Mutational analysis of a nanobody designed against arsenate reductase

The target is an arsenate reductase from Aerococcaceae, with the sequence: MYTLIGYKPCSTCRAIEKNLKNLDLPYQYREITEDVPSGKELWQWYQASGESSIKRIMNTSGTLYRELNMKSQLAGRSEQEQLELIAQDGMLIKRPILLTPSGQVYIGKKVAEFLEEMRQGEESSS

The starting binder is a nanobody (VHH), with the sequence: QVQLQESGGGLVQPGGSLRLSCAASGTTFTLRTMGWYRQAPGKERELVASIMGAGVTNYAESVEGRFTISRDNVKNTLYLQMNSLKPEDTAMYYCRDISDNSWGQGTQVTVSS

The site comprises the target's helical residues Thr63, Leu64, Glu67, Leu68, Met70, Gln73, Leu85, Ala87, Gln88, Met91 and Leu92, and its loop residues Tyr7, Thr33, Glu34, Val36 and Asp89. The nanobody approaches with all three CDR loops and with framework Tyr37, which hydrogen-bonds to target Glu67. Numbering is sequential along each chain and follows no antibody scheme. Every structure and binding effect described here is a computational prediction, not a measurement. Each round mutates the current lead, the best design so far, which is initially the starting nanobody.

The first round compares Thr28Tyr, in CDR1, with the current lead, and its predicted binding is judged equivalent. The threonine has no steady contact with the target, whereas the tyrosine reaches far enough to rest against target Glu34. This added contact brings no evident benefit, and Thr28 stays.

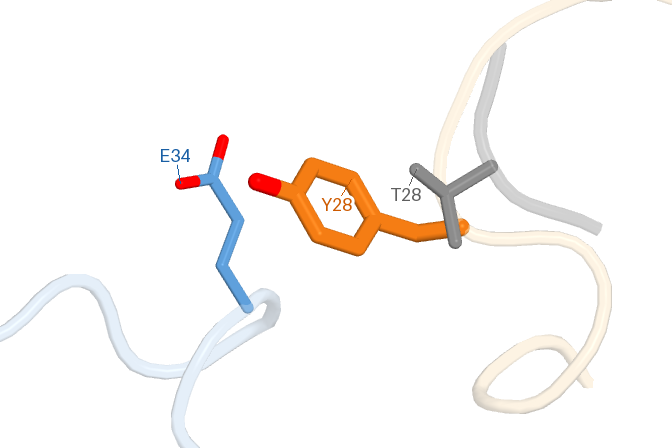
Thr28Tyr beside target Glu34, with the old side chain in gray, the new one in orange and target residues in blue. Dashes in these pictures mark polar contacts in a single prediction; the text counts only contacts that most of the models share.

The Val56Ile variant, altered in CDR2, is expected to keep about the affinity of the current lead. Both β-branched side chains lie against target Gln88, so the extra carbon finds no new partner, while binder Met52 loses its contact with target Leu68. The mutation is not carried forward.

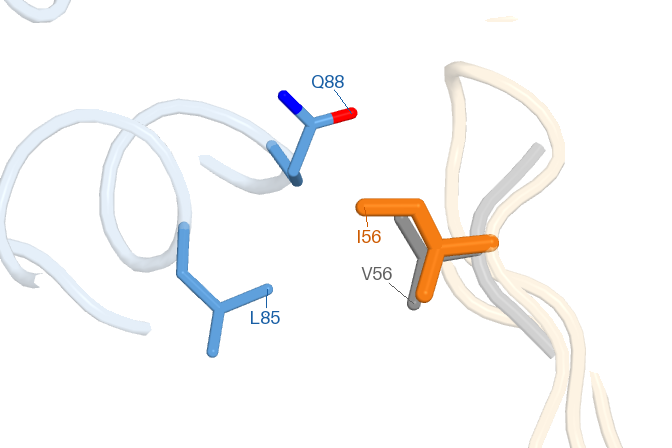
Val56Ile with target Leu85 and Gln88.

In CDR3, Ile98Tyr gives a predicted weaker binder than the current lead. The isoleucine packs against target Leu64 and the side chain of Glu67. The tyrosine variant cannot be placed on the target with confidence, so its contacts are unknown, but a large, rigid ring may fit this space poorly.

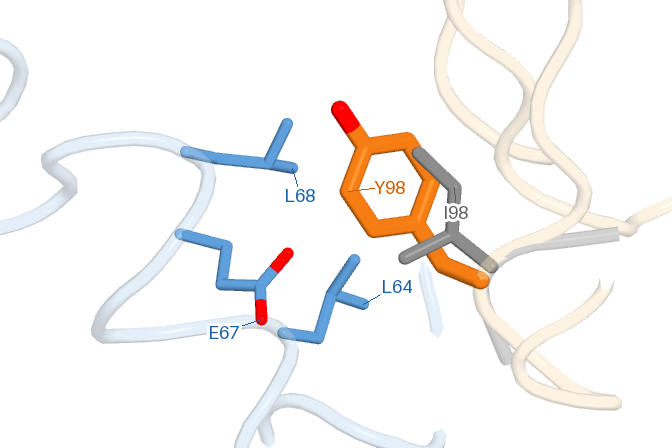
Ile98Tyr with target Leu64, Glu67 and Leu68.

Introduced into the current lead, Met52Gln produces a predicted loss in binding. This CDR2 methionine lies against target Leu68, Met70 and Gln88, a largely nonpolar patch. Glutamine has a similar length but ends in an amide, which is probably costly to bury there. No reliable complex emerges for the variant.

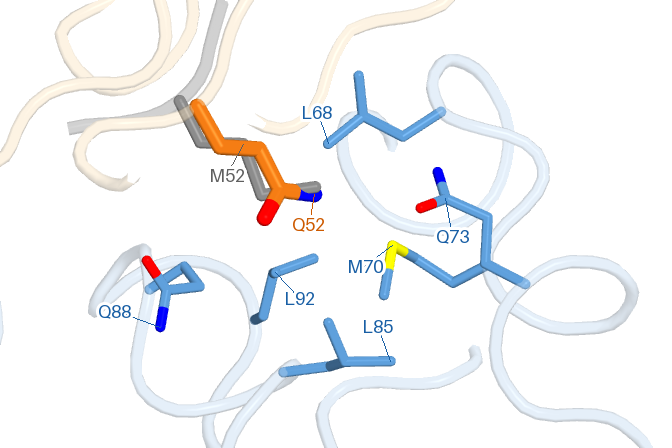
Met52Gln among target Leu68, Met70, Gln73, Leu85, Gln88 and Leu92.

Next, Ser99Phe in CDR3 is assessed against the current lead, and its computed binding is worse. The serine hydrogen-bonds to target Asp89, while the variant's placement is uncertain. Phenylalanine both removes the hydroxyl and puts a bulky ring beside a carboxylate, and this round cannot separate the two effects.

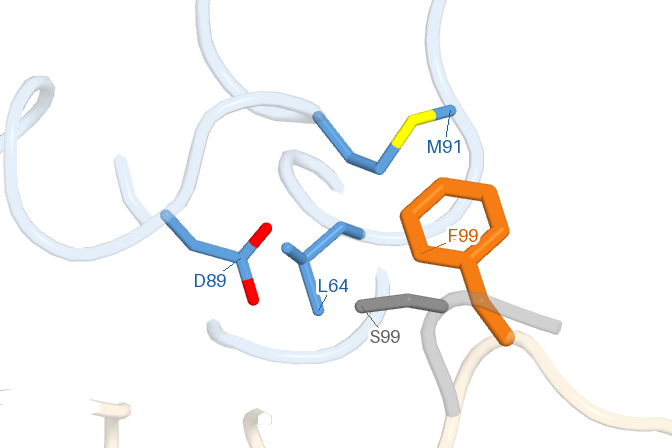
Ser99Phe with target Leu64, Asp89 and Met91.

The Arg96Tyr variant is predicted to lose affinity for the target. Arg96, in CDR3, forms a salt bridge with target Glu67, which a neutral tyrosine cannot reproduce. The variant has no dependable binding mode, consistent with the charge pair helping to hold the loop against this helix.

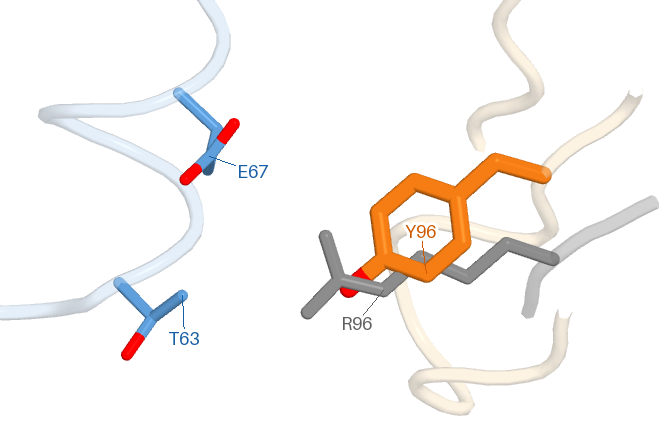
Arg96Tyr with target Thr63 and Glu67.

With Thr33Val in CDR1, the nanobody is modelled as a weaker binder than the current lead. Binder Thr33 packs against target Leu64 and Leu68 and hydrogen-bonds to Asp89 through both backbone and side chain. Valine keeps nearly the same shape but replaces the hydroxyl with a methyl group. The variant yields no trustworthy complex, which suggests that the hydroxyl matters.

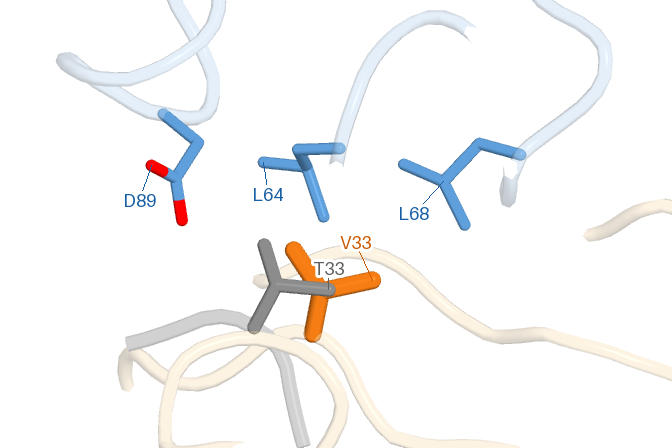
Binder Thr33Val with target Leu64, Leu68 and Asp89.

Introduced together, Thr33Phe in CDR1 and Gly55Pro in CDR2 produce a predicted loss in binding, and the variant's position on the target is unresolved. Phenylalanine removes the hydroxyl that bonds to target Asp89 and needs much more room. Gly55 only grazes target Gln88, but proline restricts the backbone and could reshape the loop. Either mutation may be responsible.

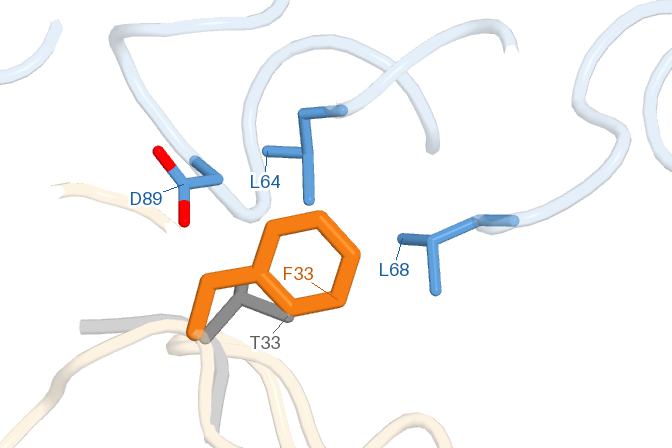
Binder Thr33Phe, with the variant laid onto the earlier design's pose, beside target Leu64, Leu68 and Asp89.

The following round sets Arg32Asp, in CDR1, against the current lead, and its predicted binding is judged worse. The arginine makes only marginal contact with target Asp89, and the variant cannot be confidently positioned. So light a contact explains little, but reversing the charge near the target's Asp89 and Glu34 plausibly introduces repulsion.

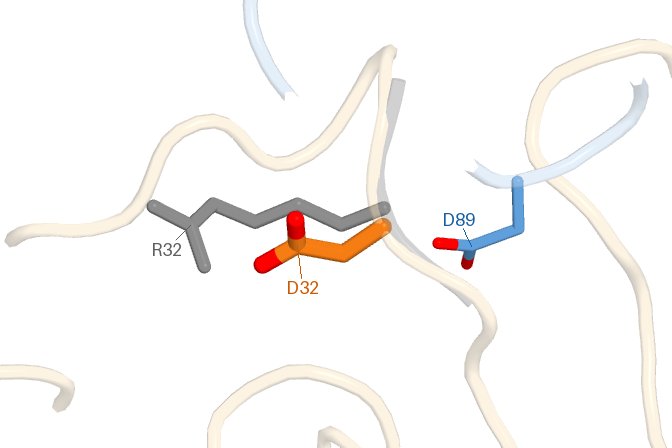
Arg32Asp beside target Asp89.

The double variant Arg32Lys with Ile98Asp is expected to lose affinity, and it too lacks a well-defined complex. Lysine preserves the positive charge near target Asp89. Aspartate replaces the nonpolar contact with target Leu64 and puts a negative charge next to Glu67. Chemistry makes Ile98Asp the likelier cause, although neither mutation is tested alone.

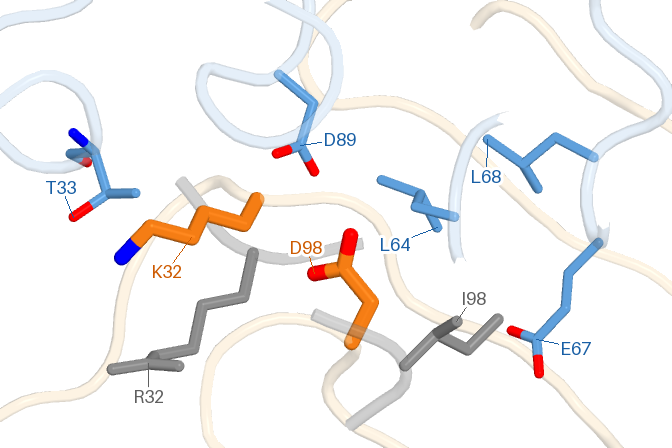
Ile98Asp and Arg32Lys with target Thr33, Leu64, Glu67, Leu68 and Asp89.

The Gly53Arg variant, altered in CDR2, is predicted to be a far stronger binder than the current lead. The glycine hardly reaches target Gln88. The arginine lies along target Val36 and Gln88 and hydrogen-bonds to the backbone of Ala87 and Gln88. Neighboring binder Ala54 gains a backbone hydrogen bond to Gln88, while Met52 loses contact with target Leu68. Arginine probably suits this spot because its long stem can pack while its guanidinium group donates hydrogen bonds to backbone carbonyls. This variant becomes the current lead.

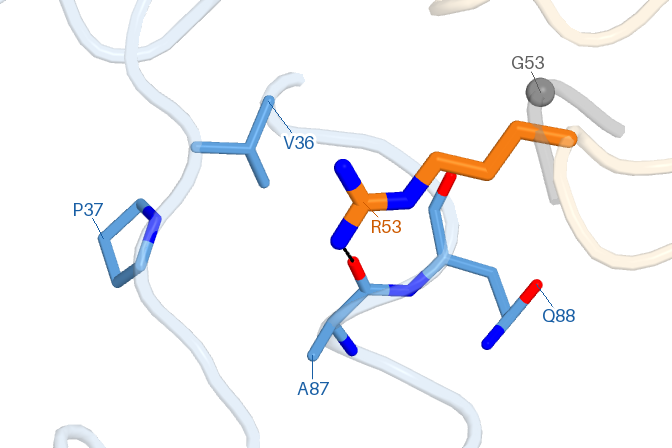
Gly53Arg with target Val36, Pro37, Ala87 and Gln88.

Introduced into this new lead, Arg53Gln and Ile98Val produce a predicted loss in binding. Gln53 makes a backbone-to-backbone hydrogen bond with target Gln88 and packs against Asp89, but lacks the arginine's contacts with Val36 and Ala87. Val98 touches target Leu64 and Glu67, where the lead's isoleucine now touches only Leu64. Binder Ala54 shifts to packing against target Gln88 and bonding to its backbone, and Met52 regains target Leu68. These replacements apparently fail to compensate. Losing the arginine is the more plausible cause, but the pair does not isolate it.

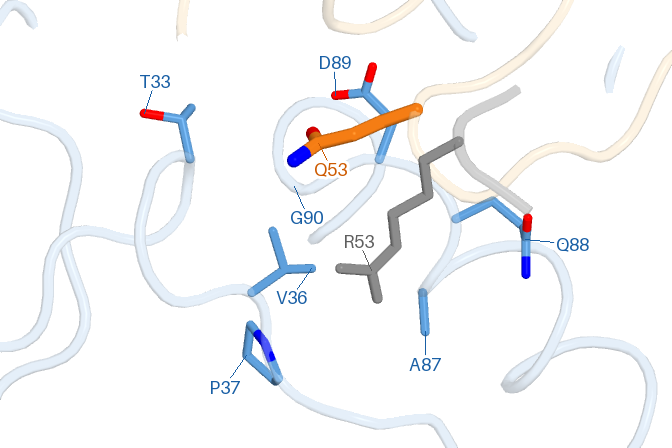
Arg53Gln with target Thr33, Val36, Ala87, Gln88 and Asp89.

Arg53Phe and Ser99Asp are then assessed together, and computed binding is far worse than that of the current lead. No convincing complex is obtained. Phenylalanine cannot supply the arginine's side-chain hydrogen bonds to the target backbone, and aspartate replaces a hydroxyl bonded to target Asp89 with a like charge. Both could contribute.

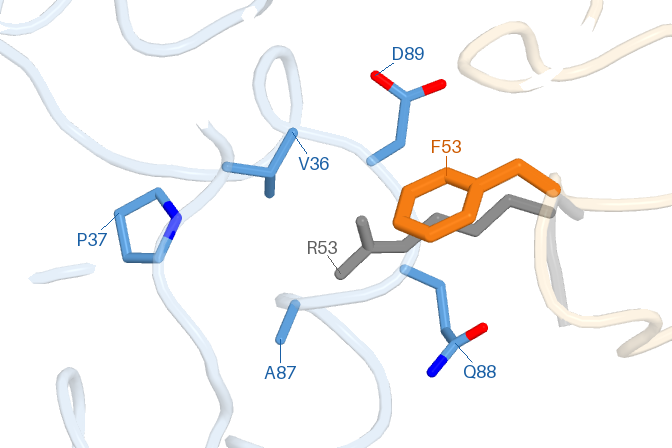
Arg53Phe with target Val36, Pro37, Ala87, Gln88 and Asp89.

The variant combining Thr33Phe and Ala54Thr is predicted to lose much of the current lead's affinity, and its placement is unreliable. Phenylalanine again displaces the threonine that packs against target Leu64 and bonds to Asp89. A β-branched residue at binder position 54 might also disturb the backbone bond to target Gln88. The shares are unknown, but every variant lacking binder Thr33 has so far fared worse.

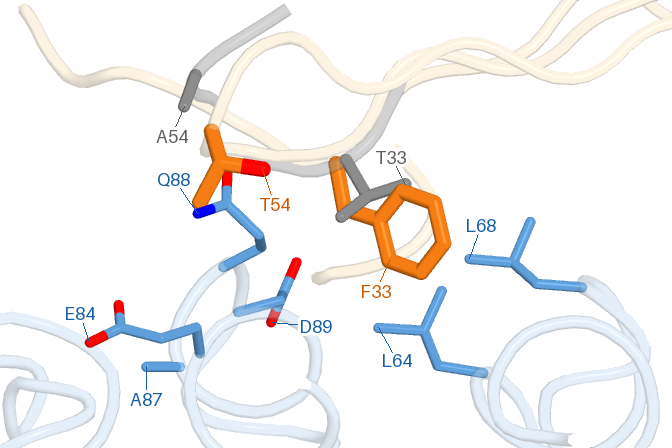
Binder Thr33Phe and Ala54Thr, with the variant laid onto the earlier design's pose, near target Leu64, Leu68, Gln88 and Asp89.

With Ala54Asn and Ser99Gly, the nanobody is modelled as a stronger binder than the current lead. Asn54 keeps the backbone hydrogen bond to target Gln88 and adds packing against it. Gly99 gives up the serine's bond to target Asp89 and only brushes Leu64 and Met91, while binder Val56 loses a contact with target Leu85. The serine hydroxyl is therefore dispensable here, suggesting that bulk or charge was the difficulty with phenylalanine and aspartate. Neither mutation can be credited from this round alone, and both pass into the current lead.

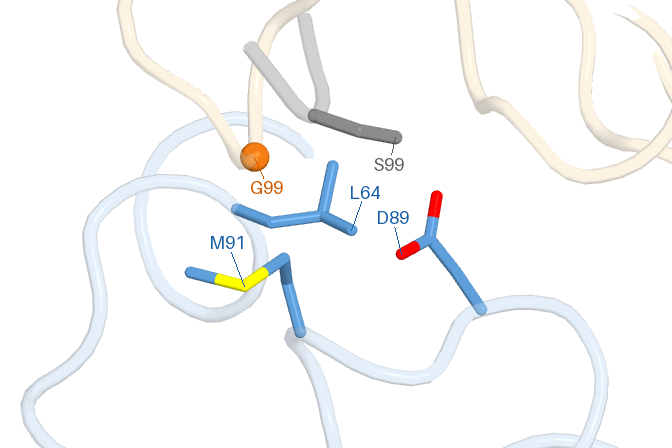
Ser99Gly with target Leu64, Asp89 and Met91.

Introduced into that lead, Asp100Thr in CDR3 produces a predicted gain in binding. The aspartate only skims target Tyr7, and the threonine skims Tyr7 and Met91, so local contacts hardly explain the result. Elsewhere, binder Arg32 gains a hydrogen bond to the backbone of target Thr33. Removing a negative charge may help against this acidic site. The mutation is carried forward.

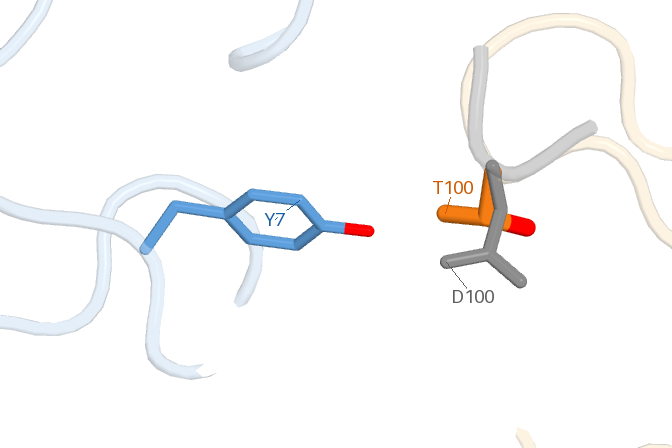
Asp100Thr beside target Tyr7.

Arg32Ser is compared with the updated lead, and its predicted binding is judged far worse. Here the arginine bonds to the backbone of target Thr33 and forms a salt bridge with Glu34, whereas the short, neutral serine only just reaches Asp89. Binder Thr28 also loses a hydrogen bond to target Glu34, and Met52 loses contact with target Met70. The arginine's reach and charge appear to secure this side of the interface, so it stays.

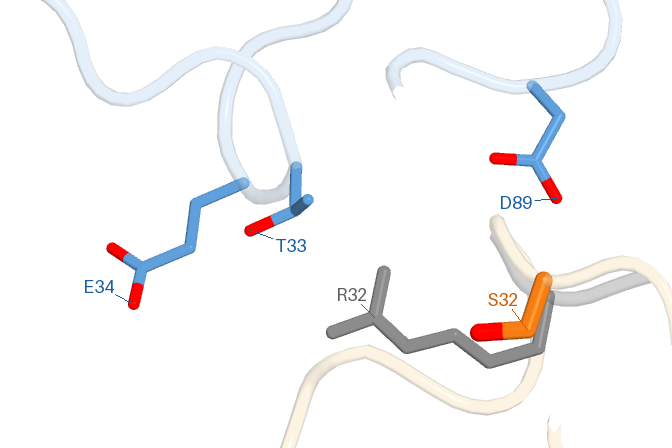
Arg32Ser with target Thr33, Glu34 and Asp89.

The reversion Asn54Ala is expected to keep about the affinity of the current lead. Alanine retains the backbone hydrogen bond to target Gln88 but not the packing, and binder Met52 loses contact with target Leu85. The asparagine side chain thus seems to add little, which points to Ser99Gly as the likelier source of their joint gain, although the background now includes Thr100. The lead keeps Asn54.

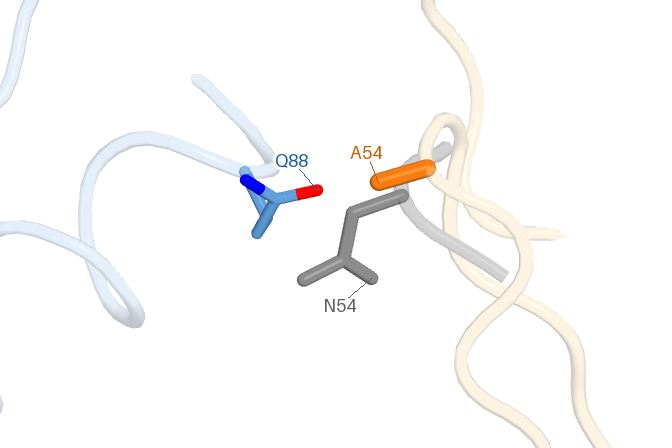
Asn54Ala beside target Gln88.

The best design overall carries Gly53Arg, Ala54Asn, Ser99Gly and Asp100Thr. It is predicted to bind far better than the starting nanobody, and its interface is modelled with confidence. Its sequence is: QVQLQESGGGLVQPGGSLRLSCAASGTTFTLRTMGWYRQAPGKERELVASIMRNGVTNYAESVEGRFTISRDNVKNTLYLQMNSLKPEDTAMYYCRDIGTNSWGQGTQVTVSS

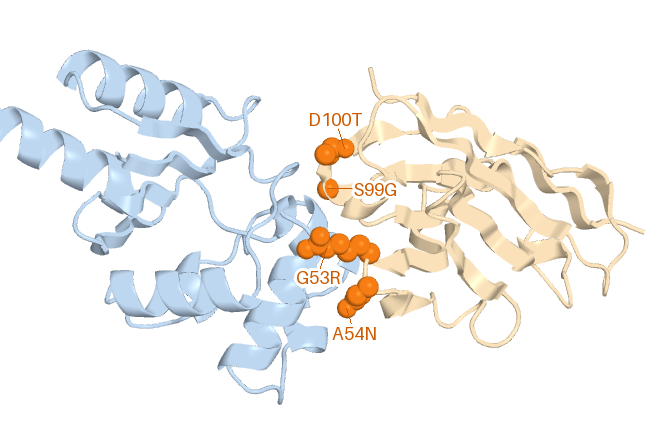
The final complex, with the target in pale blue, the binder in pale orange and side chains that differ from the start as orange spheres.

Against this target, the predictions favor long, positively charged side chains at three binder positions. Arg53 bonds to the backbone of target Ala87 and Gln88, Arg32 pairs with target Glu34, and Arg96 pairs with target Glu67, which also bonds to binder Tyr37. Binder position 33 is best served by threonine, small enough to sit against target Leu64 while offering a hydroxyl to Asp89. The nonpolar contacts favor a flexible hydrophobic residue such as Met52, against target Met70, Leu85 and Gln88, and a medium aliphatic one such as Ile98, against target Leu64 and Glu67.

In CDR3, the predictions also favor glycine at position 99 and neutral threonine over aspartate at 100. Binder position 54 accepts alanine or asparagine, both bonding to target Gln88 through the backbone, and the larger residues tried at 28 and 56 offer no clear advantage. The changes to avoid are an amide at 52, loss of the hydroxyl at 33, replacement of any of the three arginines, aromatic rings at 98 or 99, and new negative charges facing the target's acidic residues, although some of this evidence comes only from paired mutations.